# Worked Example: An Antibody Fv on the Helical Face of an Anti-Sigma Factor Antagonist

One arginine stands out on this target's binding site: a long, positively charged side chain on a helix that otherwise offers the binder mostly leucine and isoleucine. Any antibody that settles here has to satisfy that charge and cover the greasy surface beside it. The target is a bacterial anti-sigma factor antagonist, a type of protein that helps control which genes are transcribed. The binder is an antibody Fv, a heavy-chain and a light-chain variable domain. Every structure and outcome below is a computer prediction; none comes from a laboratory assay.

Target sequence: MASNFTITFEKGIVKIDLPSRLDATNTEGLQNDLKQFIGKKVEKLVFIATNLEYISSAGLRVIIFAKQKIGVDAHIFLIGASDAILNVVKMSGLDNFMTIQDSF

Starting binder sequence: VH: EVQLVESGGGLVQPGGSLRLSCVASGFTFSNYSMNWVRQAPGKGLEWLSYINRKGDKIYYADSVKGRFTISRDNAKNSMYLQMNSLRAEDTAVYYCVRSLFYPGLGGLLPIFDSWGQGTLVTVSS VL: DIVMTQSPLSLPVTPGEPASISCRSSQSLENRVLIFLDWYLQKPGQSPQLLIYLADLQASGVPDRFSGSGSGTDFTLKISRVEAEDVGVYYCMQSKKLPTFGQGTRLEIK

Co-folded model of the target and the binder:
Amino acid sequence: MASNFTITFEKGIVKIDLPSRLDATNTEGLQNDLKQFIGKKVEKLVFIATNLEYISSAGLRVIIFAKQKIGVDAHIFLIGASDAILNVVKMSGLDNFMTIQDSF
Amino acid sequence: EVQLVESGGGLVQPGGSLRLSCVASGFTFSNYSMNWVRQAPGKGLEWLSYINRKGDKIYYADSVKGRFTISRDNAKNSMYLQMNSLRAEDTAVYYCVRSLFYPGLGGLLPIFDSWGQGTLVTVSS
Amino acid sequence: DIVMTQSPLSLPVTPGEPASISCRSSQSLENRVLIFLDWYLQKPGQSPQLLIYLADLQASGVPDRFSGSGSGTDFTLKISRVEAEDVGVYYCMQSKKLPTFGQGTRLEIK
């Protein structure tokens, strides 16, 4: 059990508390935890990034995985991301499909 | 379920025009970019055009640029392809295709996750 | 334009055996964050369907026996155990620039 993600699901809202790093060392664990929501009606996917200091290509791919597998019509939120994280997200184009906010 | 239904295919003479339609259901159409992809009989796939969610960013393959016009009407959950100056090499099955993401820096990221059943266009004298 | 070259173009396989399809691009498909390579399957008489995106991520509903790998200009789709339903034409596609497809690999049961 390498995964240490806090994930909640209430009233169609999946909230994921991201740790300080999201990279190849922990993305498989997050992906596996997210599989439990496949087939459920998810209206919002909320990534809490207030503690997030680093995101790799593997981390970005987990966000894409979540959209593709869990919630084609789900609204994706990125909460509390630093400028460094936002720059990486913008380079991938994912900012066009997310609501970027300081708080949820 | 996601559904994309093309219509408007048929037989047309070289130099003629044809308008294809694609009606979407099962998802929030206005949140997605859309594409046309074609396949000539017995041949491979050729991407033709992209239109973003609002319809204000549009790309074309060189093979159709200036002759084909993509458009969308989000109120009707519909996308269109106006095809002018048709040639024999435009004979193909035309697919309506949803793309998952909008282009970012350094890439398009279309990820064609839903395809219609296609509509046949035959250009023959 | 980025040219996509697949090999082999025809791939006869015995059911239960593995299969591997190669795709090579004329330019790197990476930027600093992502790899812009997807795989599609067109079964006989059907529309194409997404199998693999971003080089190695399985699309929704795709069996685990399908896997993708590669980087730079060289990419591979593997089927660990071919089943009769896997018959069709496999296409790689790049999306780093305006999308272009490989010419297709026809997988057949021999």
């Amino acid at each position: 059990m390498a995964s240490n993600f806090t994930i909640t699901f209430e009233k169609g809202i999946v909230k994921i508390d991201l740790p300080s790093r999201l990279d190849a060392t922990n993305t498989e664990g997050l992906q596996n935890d997210l599989k439990q929501f496949i087939g459920k009606k998810v209206e919002k996917l909320v990534f809490i990034a207030t503690n997030l200091e680093y995101i790799s290509s593997a981390g970005l791919r987990v966000i894409i995985f979540a959209k593709q597998k869990i919630g084609v019509d789900a609204h994706i939120f990125l909460i509390g991301a630093s400028d460094a994280i936002l720059n990486v997200v913008k380079m991938s184009g994912l900012d066009n499909f997310m609501t970027i906010q300081d708080s949820f | 379920e996601v559904q994309l239904v093309e219509s408007g295919g048929g037989l047309v003479q070289p130099g003629g025009s044809l308008r294809l339609s694609c009606v979407a259901s099962g998802f929030t159409f206005s949140n997605y970019s859309m594409n046309w992809v074609r396949q000539a009989p017995g041949k491979g796939l050729e991407w033709l055009s992209y239109i973003n969610r609002k319809g204000d960013k549009i790309y074309y393959a060189d093979s159709v640029k200036g002759r084909f016009t993509i458009s969308r009407d989000n109120a009707k959950n519909s996308m269109y392809l106006q095809m002018n100056s048709l040639r024999a090499e435009d004979t193909a099955v035309y697919y309506c295709v949803r793309s998952l993401f909008y282009p970012g820096l350094g890439g398009l990221l279309p990820i064609f996750d839903s395809w219609g059943q296609g509509t046949l266009v035959t250009v023959s004298s | 334009d980025i040219v996509m070259t697949q090999s082999p173009l025809s791939l006869p396989v015995t059911p239960g055996e593995p299969a591997s399809i190669s795709c090579r691009s004329s330019q790197s498909l990476e930027n600093r964050v992502l790899i812009f390579l997807d795989w599609y399957l067109q079964k006989p008489g059907q529309s194409p369907q997404l199998l693999i995106y971003l080089a190695d991520l399985q699309a929704s509903g795709v069996p685990d026996r399908f896997s993708g790998s590669g980087s730079g200009t060289d990419f591979t789709l593997k089927i660990s155990r071919v089943e009769a339903e896997d018959v069709g034409v496999y296409y790689c596609m790049q999306s780093k620039k305006l999308p272009t497809f490989g010419q297709g690999t026809r997988l057949e049961i021999k």

Residues are numbered sequentially along each chain, not by an antibody scheme. The arginine is target R61, and in the starting model light-chain D56 forms a salt bridge with it. Light-chain L34 and L54 pack on target I64, while heavy-chain F101 reaches I64 and F97. Heavy-chain Y32 and T28 sit at the loop formed by target V72 and D73. Each round changes one or two residues of the working design, which is replaced only when a variant is predicted to be better.

## 1. Light-chain Y53->P and D56->F

Together, light-chain Y53->P and D56->F render the binder less potent at binding the target, by prediction, so the starting design remains the working design. Y53 is a framework residue beside CDR-L2 and packs on target Q68; D56, within CDR-L2, holds the salt bridge to target R61. The variant's modelled placement is too uncertain to show what replaces these contacts. A likely reason is charge: phenylalanine cannot pair with an arginine as aspartate does. The proline may contribute too, and the pair does not separate them.

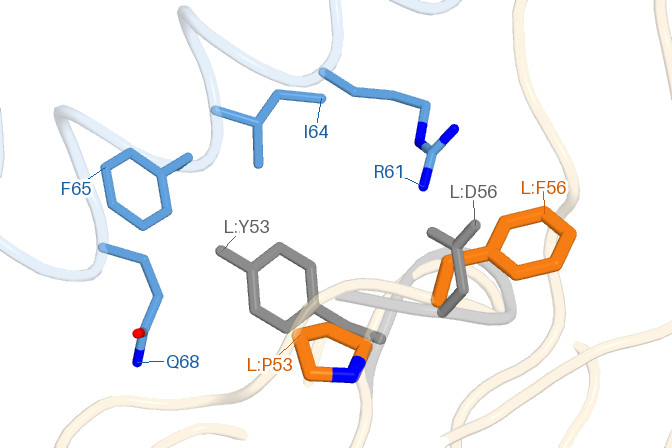
Light-chain Y53->P and D56->F laid onto the earlier design's pose, with old side chains in gray, new ones in orange and target residues R61, I64, F65 and Q68 in blue. Here and below, any dashes link polar atoms that lie close in one sampled model; the description keeps to bonds found in a majority of the models.

## 2. Heavy-chain R98->L and L105->P

Taken together, the heavy-chain R98->L and L105->P variant may well bind the target more tightly than the running best, the model suggests, and it becomes the working design. Both positions lie in CDR-H3. R98 only grazes target V72, whereas L98 packs against it; position 105 has no steady contact before or after. Heavy-chain V2 and F27 also come to rest on V72, and Y32 gains a hydrogen bond to target K67. Leucine probably suits a valine neighbor better than a charged arginine does, though the share owed to P105 is unknown.

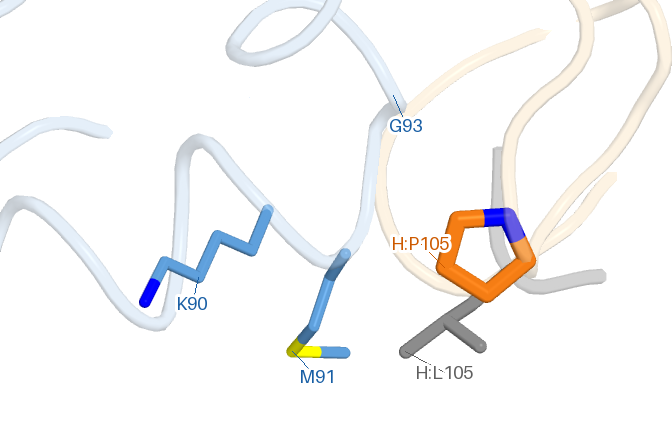
Heavy-chain L105->P, shown with target residues K90, M91 and G93.

## 3. Heavy-chain I111->N and D113->Y

For heavy-chain I111->N and D113->Y, the predicted call is enhanced binding, and both mutations are carried forward. These are CDR-H3 positions again. D113 hydrogen-bonds to target Q68; Y113 instead packs on both Q68 and V72. Residue 111 makes only slight contact either way, moving from target I64 to Q68. On the light chain, L34 loses its packing on R61 and L50 its packing on Q68. The broad aromatic ring of Y113 plausibly outweighs those losses, but the two mutations are not tested apart.

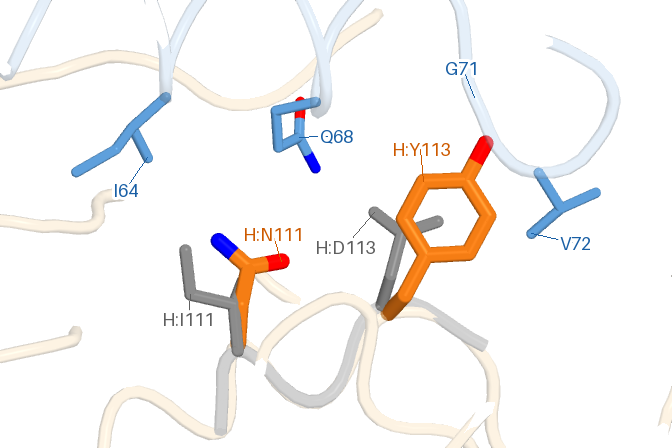
Heavy-chain D113->Y and I111->N, shown with target residues I64, Q68, G71 and V72.

## 4. Heavy-chain L109->R and Y113->F

Owing to heavy-chain L109->R and Y113->F, the complex is expected to weaken greatly, and the working design stays as it was. L109, in CDR-H3, packs on target I64, and Y113 lies across Q68 and V72. No trustworthy arrangement emerges for the variant, so its new contacts cannot be read. The likelier culprit is arginine, which puts a charge where a leucine met an isoleucine. Phenylalanine differs from tyrosine only by a hydroxyl, yet its effect is not isolated.

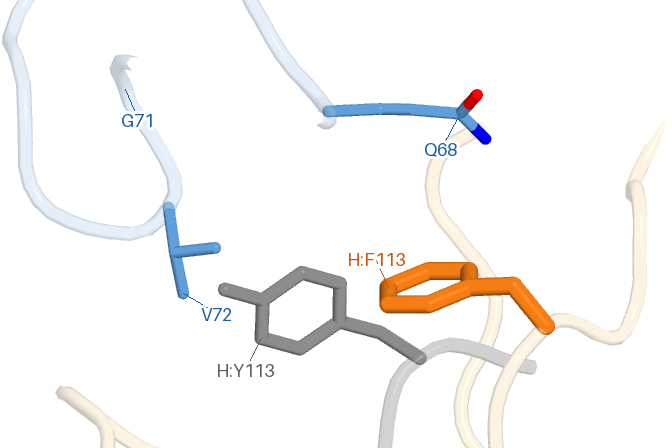
Heavy-chain Y113->F, shown with target residues Q68, G71 and V72.

## 5. Heavy-chain L100->S and light-chain V33->Q

Heavy-chain L100->S with light-chain V33->Q renders the binder far less potent at binding the target, according to the prediction; neither mutation is kept. L100, in CDR-H3, packs on target K67 and Q68. V33, in CDR-L1, packs on target L60. The model gives no reliable position for either replacement. Both swaps exchange a hydrophobic side chain for a polar one, which probably costs buried greasy contact, but how the loss divides between the chains stays open.

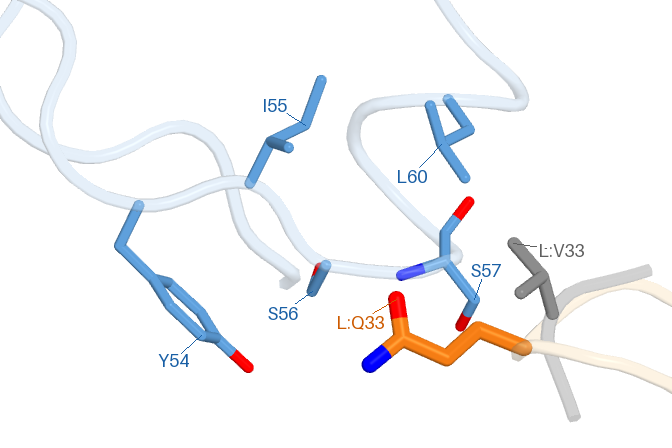
Light-chain V33->Q, shown with target residues Y54, I55, S56, S57 and L60.

## 6. Light-chain L34->R and Y53->W

Taken together, the light-chain L34->R and Y53->W variant may well bind the target far less tightly than the running best, on the computed ranking, and the working design is unchanged. L34, in CDR-L1, packs on target I64 and S92; Y53 packs on I64 and Q68. With the variant's pose unresolved, only the lost contacts can be discussed. Arginine brings a charge to a spot where leucine meets isoleucine, a plausible reason for the drop. Whether tryptophan's extra bulk also hurts cannot be told from this pair.

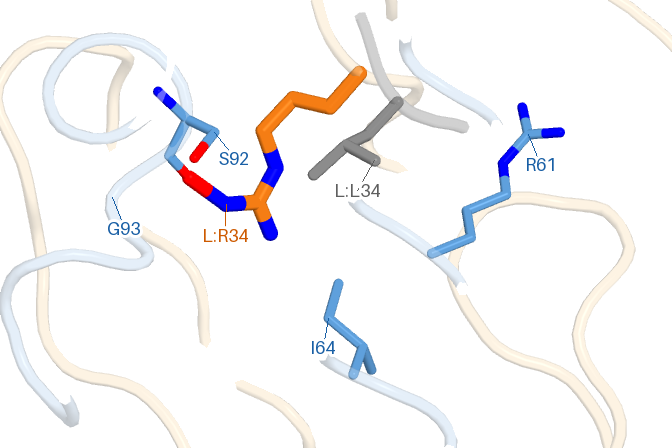
Light-chain L34->R, shown with target residues R61, I64, S92 and G93.

## 7. Heavy-chain Y102->G

For heavy-chain Y102->G, the predicted call is enhanced binding, and G102 enters the working design. Y102, in CDR-H3, packs on target N96. Glycine has no side chain to do so and merely brushes target F97. This is a single mutation, so the gain belongs to it, yet the contacts do not explain it: an interaction disappears and the prediction improves. The lesson is that a visible contact is not necessarily a favorable one overall.

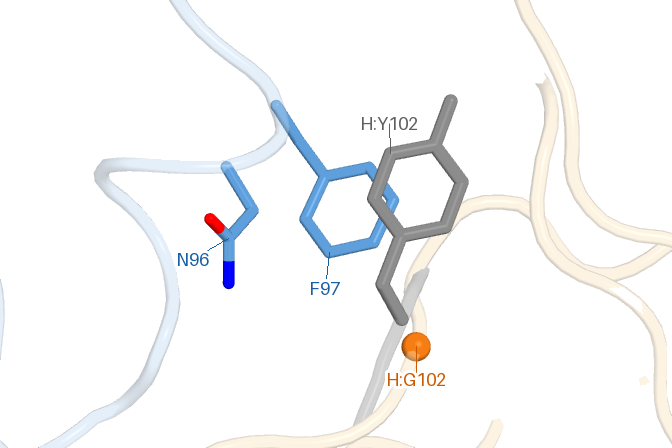
Heavy-chain Y102->G, shown with target residues N96 and F97.

## 8. Heavy-chain L98->R and Y113->A

Owing to heavy-chain L98->R and Y113->A, the complex is predicted to weaken markedly, and both residues stay as they were. In the working design L98 packs on target V72, and Y113 on G71 and V72. The variant has no dependable modelled pose. The two changes would swap a greasy side chain for a charged one and shrink an aromatic ring to a methyl group, so poorer cover over V72 is the probable cause, with the blame undivided.

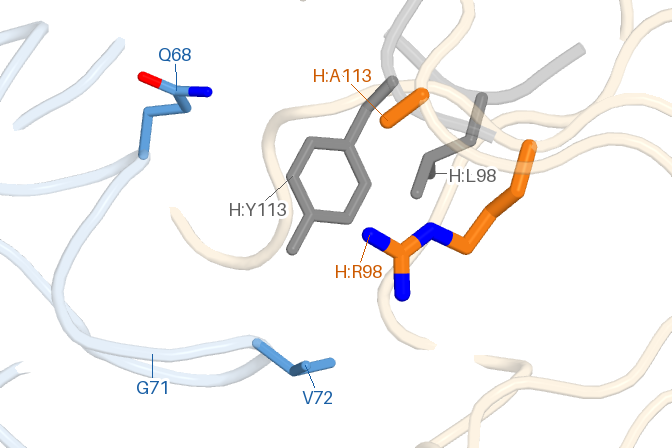
Heavy-chain Y113->A and L98->R, shown with target residues Q68, G71 and V72.

## 9. Heavy-chain G102->I and light-chain L54->A

Heavy-chain G102->I with light-chain L54->A renders the binder far less potent at binding the target, the model predicts, so neither is adopted. G102 has only a glancing contact with target F97. L54, in CDR-L2, does much more: its side chain packs on target R61 and I64, and its backbone hydrogen-bonds to R61. The new arrangement is not resolved with confidence. Alanine is probably too small to cover what leucine covers, but isoleucine at 102 may be equally at fault.

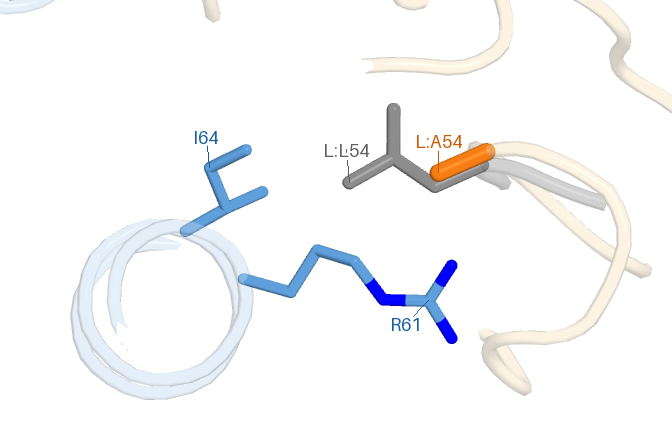
Light-chain L54->A, shown with target residues R61 and I64.

## 10. Light-chain L54->Q

Taken alone, the light-chain L54->Q variant may well bind the target less tightly than the running best, by computation, and L54 is retained. Glutamine is close to leucine in length and still packs on target R61 and I64, but the backbone hydrogen bond to R61 is gone. Because nothing else changes, the loss can be assigned to this position. A polar amide is probably a poorer partner for I64 than leucine.

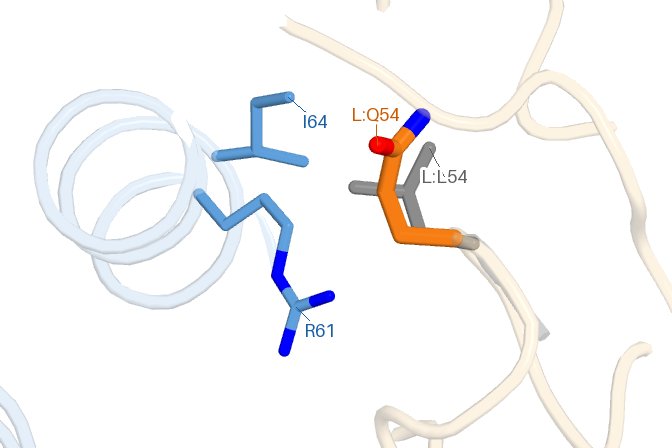
Light-chain L54->Q, shown with target residues R61 and I64.

## 11. Heavy-chain G102->M and light-chain Y53->N

For heavy-chain G102->M and light-chain Y53->N, the predicted call is strongly reduced binding, and the working design stands. M102 packs on target N96, as tyrosine once did. N53 hydrogen-bonds to target Q68 but gives up Y53's packing on I64 and Q68. Nearby, light-chain L34 loses I64, L57 shifts from R61 to I64, and the S60 backbone loses its hydrogen bond to Q68. The loss of the aromatic ring at 53 is a reasonable suspect, though M102 cannot be cleared.

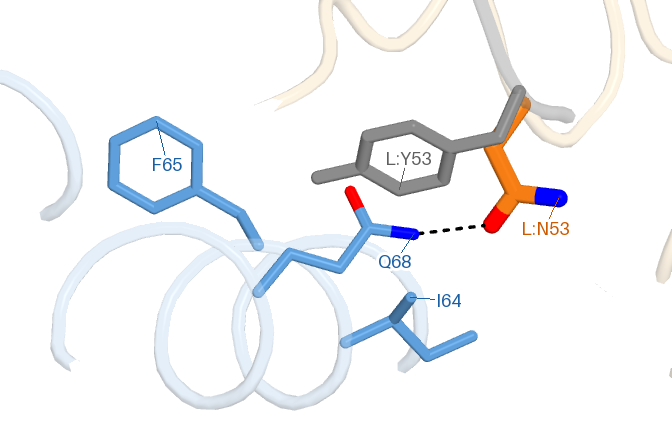
Light-chain Y53->N, shown with target residues I64, F65 and Q68.

## 12. Heavy-chain Y32->N and light-chain L34->Q

Owing to heavy-chain Y32->N and light-chain L34->Q, the complex is predicted to weaken, and both mutations are dropped. Y32, in CDR-H1, packs on target K67 and V72 and hydrogen-bonds to K67 and to the V72 backbone; N32 scarcely meets V72. Q34 trades packing on target I64 for a hydrogen bond to the S57 backbone. Heavy-chain T28 gains hydrogen bonds to target D73, while R53 loses one to the N96 backbone. Putting a polar side chain in place of L34 may be costly, but the pair leaves the cause unsettled.

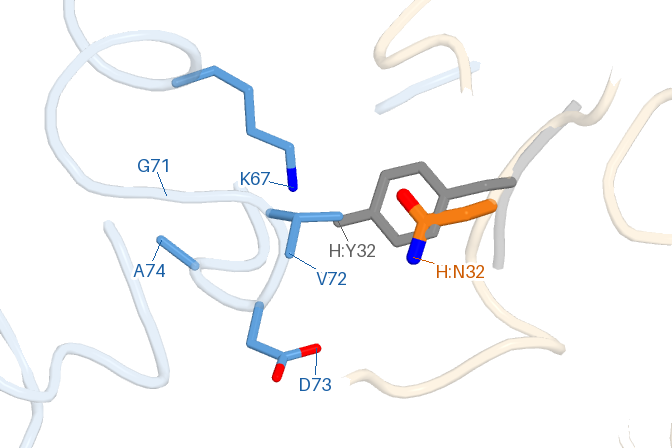
Heavy-chain Y32->N, shown with target residues K67, G71, V72, D73 and A74.

## 13. Heavy-chain S33->Q

Heavy-chain S33->Q renders the binder more potent at binding the target, as predicted, and joins the working design. S33, in CDR-H1, has no steady contact with the target. Q33 packs on target F97, and light-chain V33 additionally packs on M91. As a single mutation it earns the credit directly. The probable reason is size: glutamine is long enough to cover part of an aromatic ring that serine leaves alone.

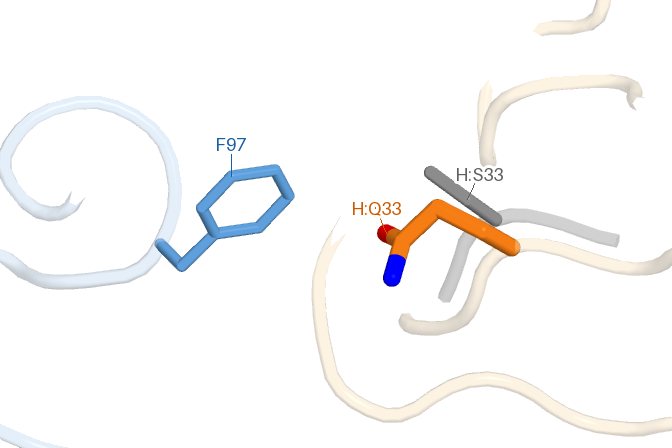
Heavy-chain S33->Q, shown with target residue F97.

## 14. Light-chain N31->W and L54->T

Taken together, the light-chain N31->W and L54->T variant may well bind the target far less tightly than the running best, the prediction indicates, and it is set aside. W31, in CDR-L1, packs on target M91 and S92, where N31 made little contact. T54 hydrogen-bonds to R61 but loses leucine's packing on R61 and I64. Elsewhere, heavy-chain Q33 leaves F97 and F101 leaves L94. The shorter, more polar threonine plausibly hurts, although tryptophan's bulk could also be responsible.

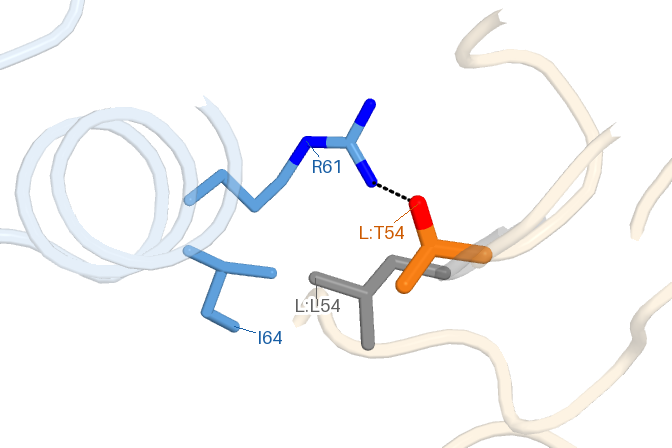
Light-chain L54->T, shown with target residues R61 and I64.

## 15. Heavy-chain G102->S

For heavy-chain G102->S, the predicted call is reduced binding, and glycine stays. S102 both packs on and hydrogen-bonds to target N96, and the backbone of heavy-chain P103 gains a hydrogen bond to N96 as well. Against that, heavy-chain Q33 loses F97, F101 loses L94 and light-chain V33 loses S92. The new polar contacts probably do not repay the lost packing. This single mutation shows that even a small side chain at 102 is disfavored.

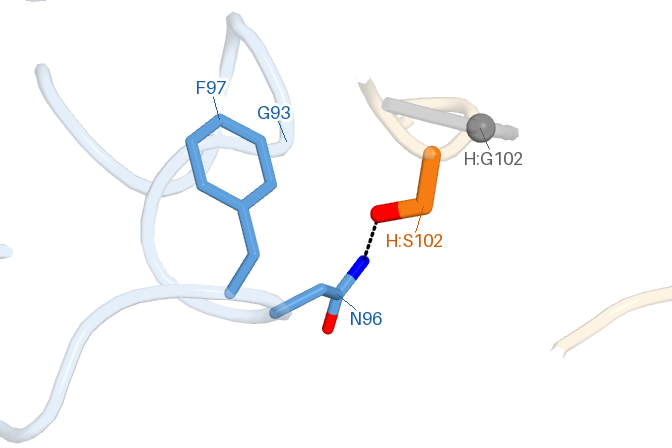
Heavy-chain G102->S, shown with target residues G93, N96 and F97.

## 16. Heavy-chain Y32->S and light-chain R32->D

Owing to heavy-chain Y32->S and light-chain R32->D, the complex is predicted to strengthen, and both mutations are carried forward. S32 gives up all of Y32's contacts with target K67 and V72. Light-chain D32 packs on target M91, which R32 hardly met. T28 gains hydrogen bonds to D73, and heavy-chain L100 adds packing on V72, but V2 loses V72 and P105 loses M91. The T28 and L100 gains also appeared with Y32->N, in a variant predicted to be worse, so the contacts do not settle why this one improves.

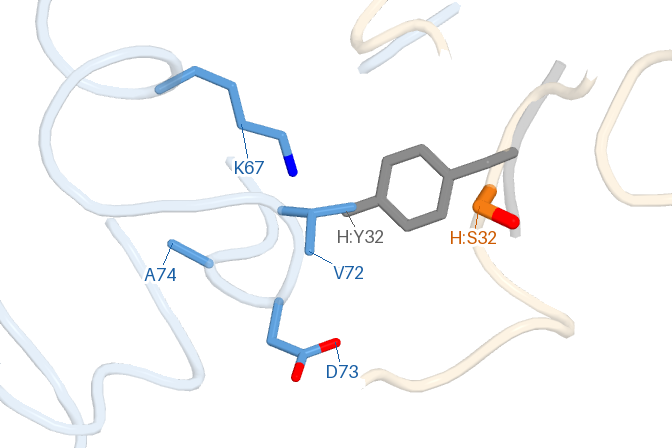
Heavy-chain Y32->S, shown with target residues K67, V72, D73 and A74.

## 17. Heavy-chain L100->Q and F101->L

Heavy-chain L100->Q with F101->L renders the binder far less potent at binding the target, in the model's estimate, and the working design holds. These CDR-H3 neighbors carry much of the interface: L100 packs on target K67, Q68 and V72, and F101 on I64, K67, L94 and F97. The variant's own contacts cannot be read with confidence. Replacing a hydrophobic side chain with a polar one, and an aromatic ring with a smaller leucine, probably weakens that packing; the shares are unknown.

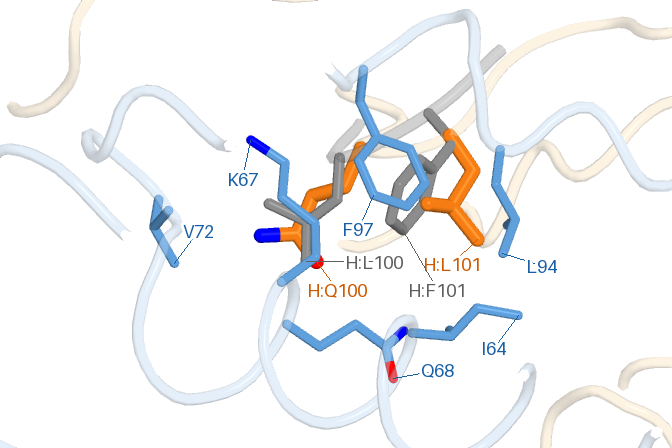
Heavy-chain L100->Q and F101->L, shown with target residues I64, K67, Q68, V72, L94 and F97.

## 18. Heavy-chain G102->E and light-chain S60->R

Taken together, the heavy-chain G102->E and light-chain S60->R variant may well bind the target far less tightly than the running best, by prediction, and neither mutation is kept. E102 packs on target N96. R60, in CDR-L2, keeps the backbone hydrogen bond to Q68, adds others to the backbone of K69 and I70, and packs on K69. Meanwhile Q33 loses F97, F101 loses L94 and L100 loses K67. Placing arginine against a lysine of like charge may be unfavorable, but E102 is an equal suspect.

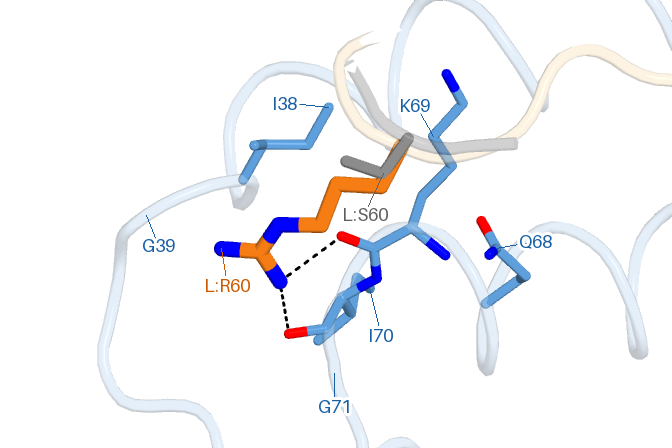
Light-chain S60->R, shown with target residues I38, G39, Q68, K69, I70 and G71.

## The final design and what this target wants

The best design overall is the one set in round 16. It is predicted to bind far better than the start and carries heavy-chain Y32->S, S33->Q, R98->L, Y102->G, L105->P, I111->N and D113->Y, plus light-chain R32->D.

Final binder sequence: VH: EVQLVESGGGLVQPGGSLRLSCVASGFTFSNSQMNWVRQAPGKGLEWLSYINRKGDKIYYADSVKGRFTISRDNAKNSMYLQMNSLRAEDTAVYYCVLSLFGPGPGGLLPNFYSWGQGTLVTVSS VL: DIVMTQSPLSLPVTPGEPASISCRSSQSLENDVLIFLDWYLQKPGQSPQLLIYLADLQASGVPDRFSGSGSGTDFTLKISRVEAEDVGVYYCMQSKKLPTFGQGTRLEIK

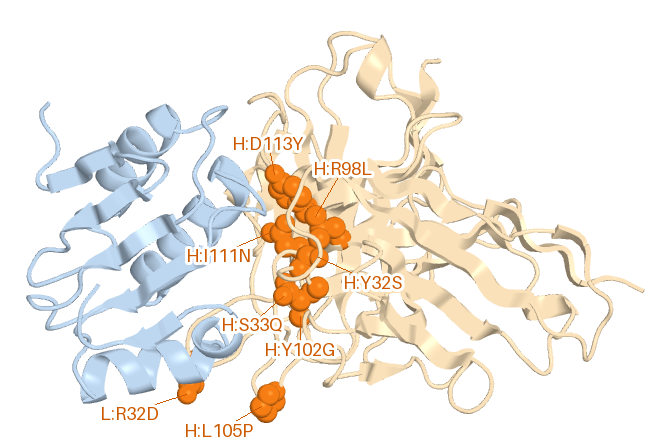
The whole final complex, with the target in pale blue, the binder in pale orange and the side chains that differ from the start as orange spheres.

The predictions favor a greasy heavy-chain center. L100 and F101 span target I64, K67, Q68, V72, L94 and F97, and every replacement tried there scores far worse, though always within a pair. Beside them, L98 and Y113 cover V72; a hydrophobic residue at 98 and a tyrosine at 113 look best, again from paired evidence. Q33 is better supported: tested alone, it improves the prediction by reaching F97.

On the light chain, L54 is the clearest requirement. Glutamine alone weakens the prediction, and alanine and threonine do no better in pairs. V33, L34 and Y53 also appear to need their hydrophobic or aromatic side chains, since none of their replacements helps, but each was changed alongside another residue. D56 is best left acidic to face R61, with the same caution.

What to avoid is most certain at heavy-chain 102. Glycine beats both tyrosine and serine in single changes, and isoleucine, methionine and glutamate all appear in losing pairs, even where they touch N96. The predictions also give no support for charge at heavy-chain 109 or light-chain 34, or for arginine at light-chain 60. Heavy-chain 32 remains open: serine sits in a winning pair and asparagine in a losing one. Above all, adding a contact is not the same as improving the interface; the predictions favor side chains that keep the surrounding packing intact.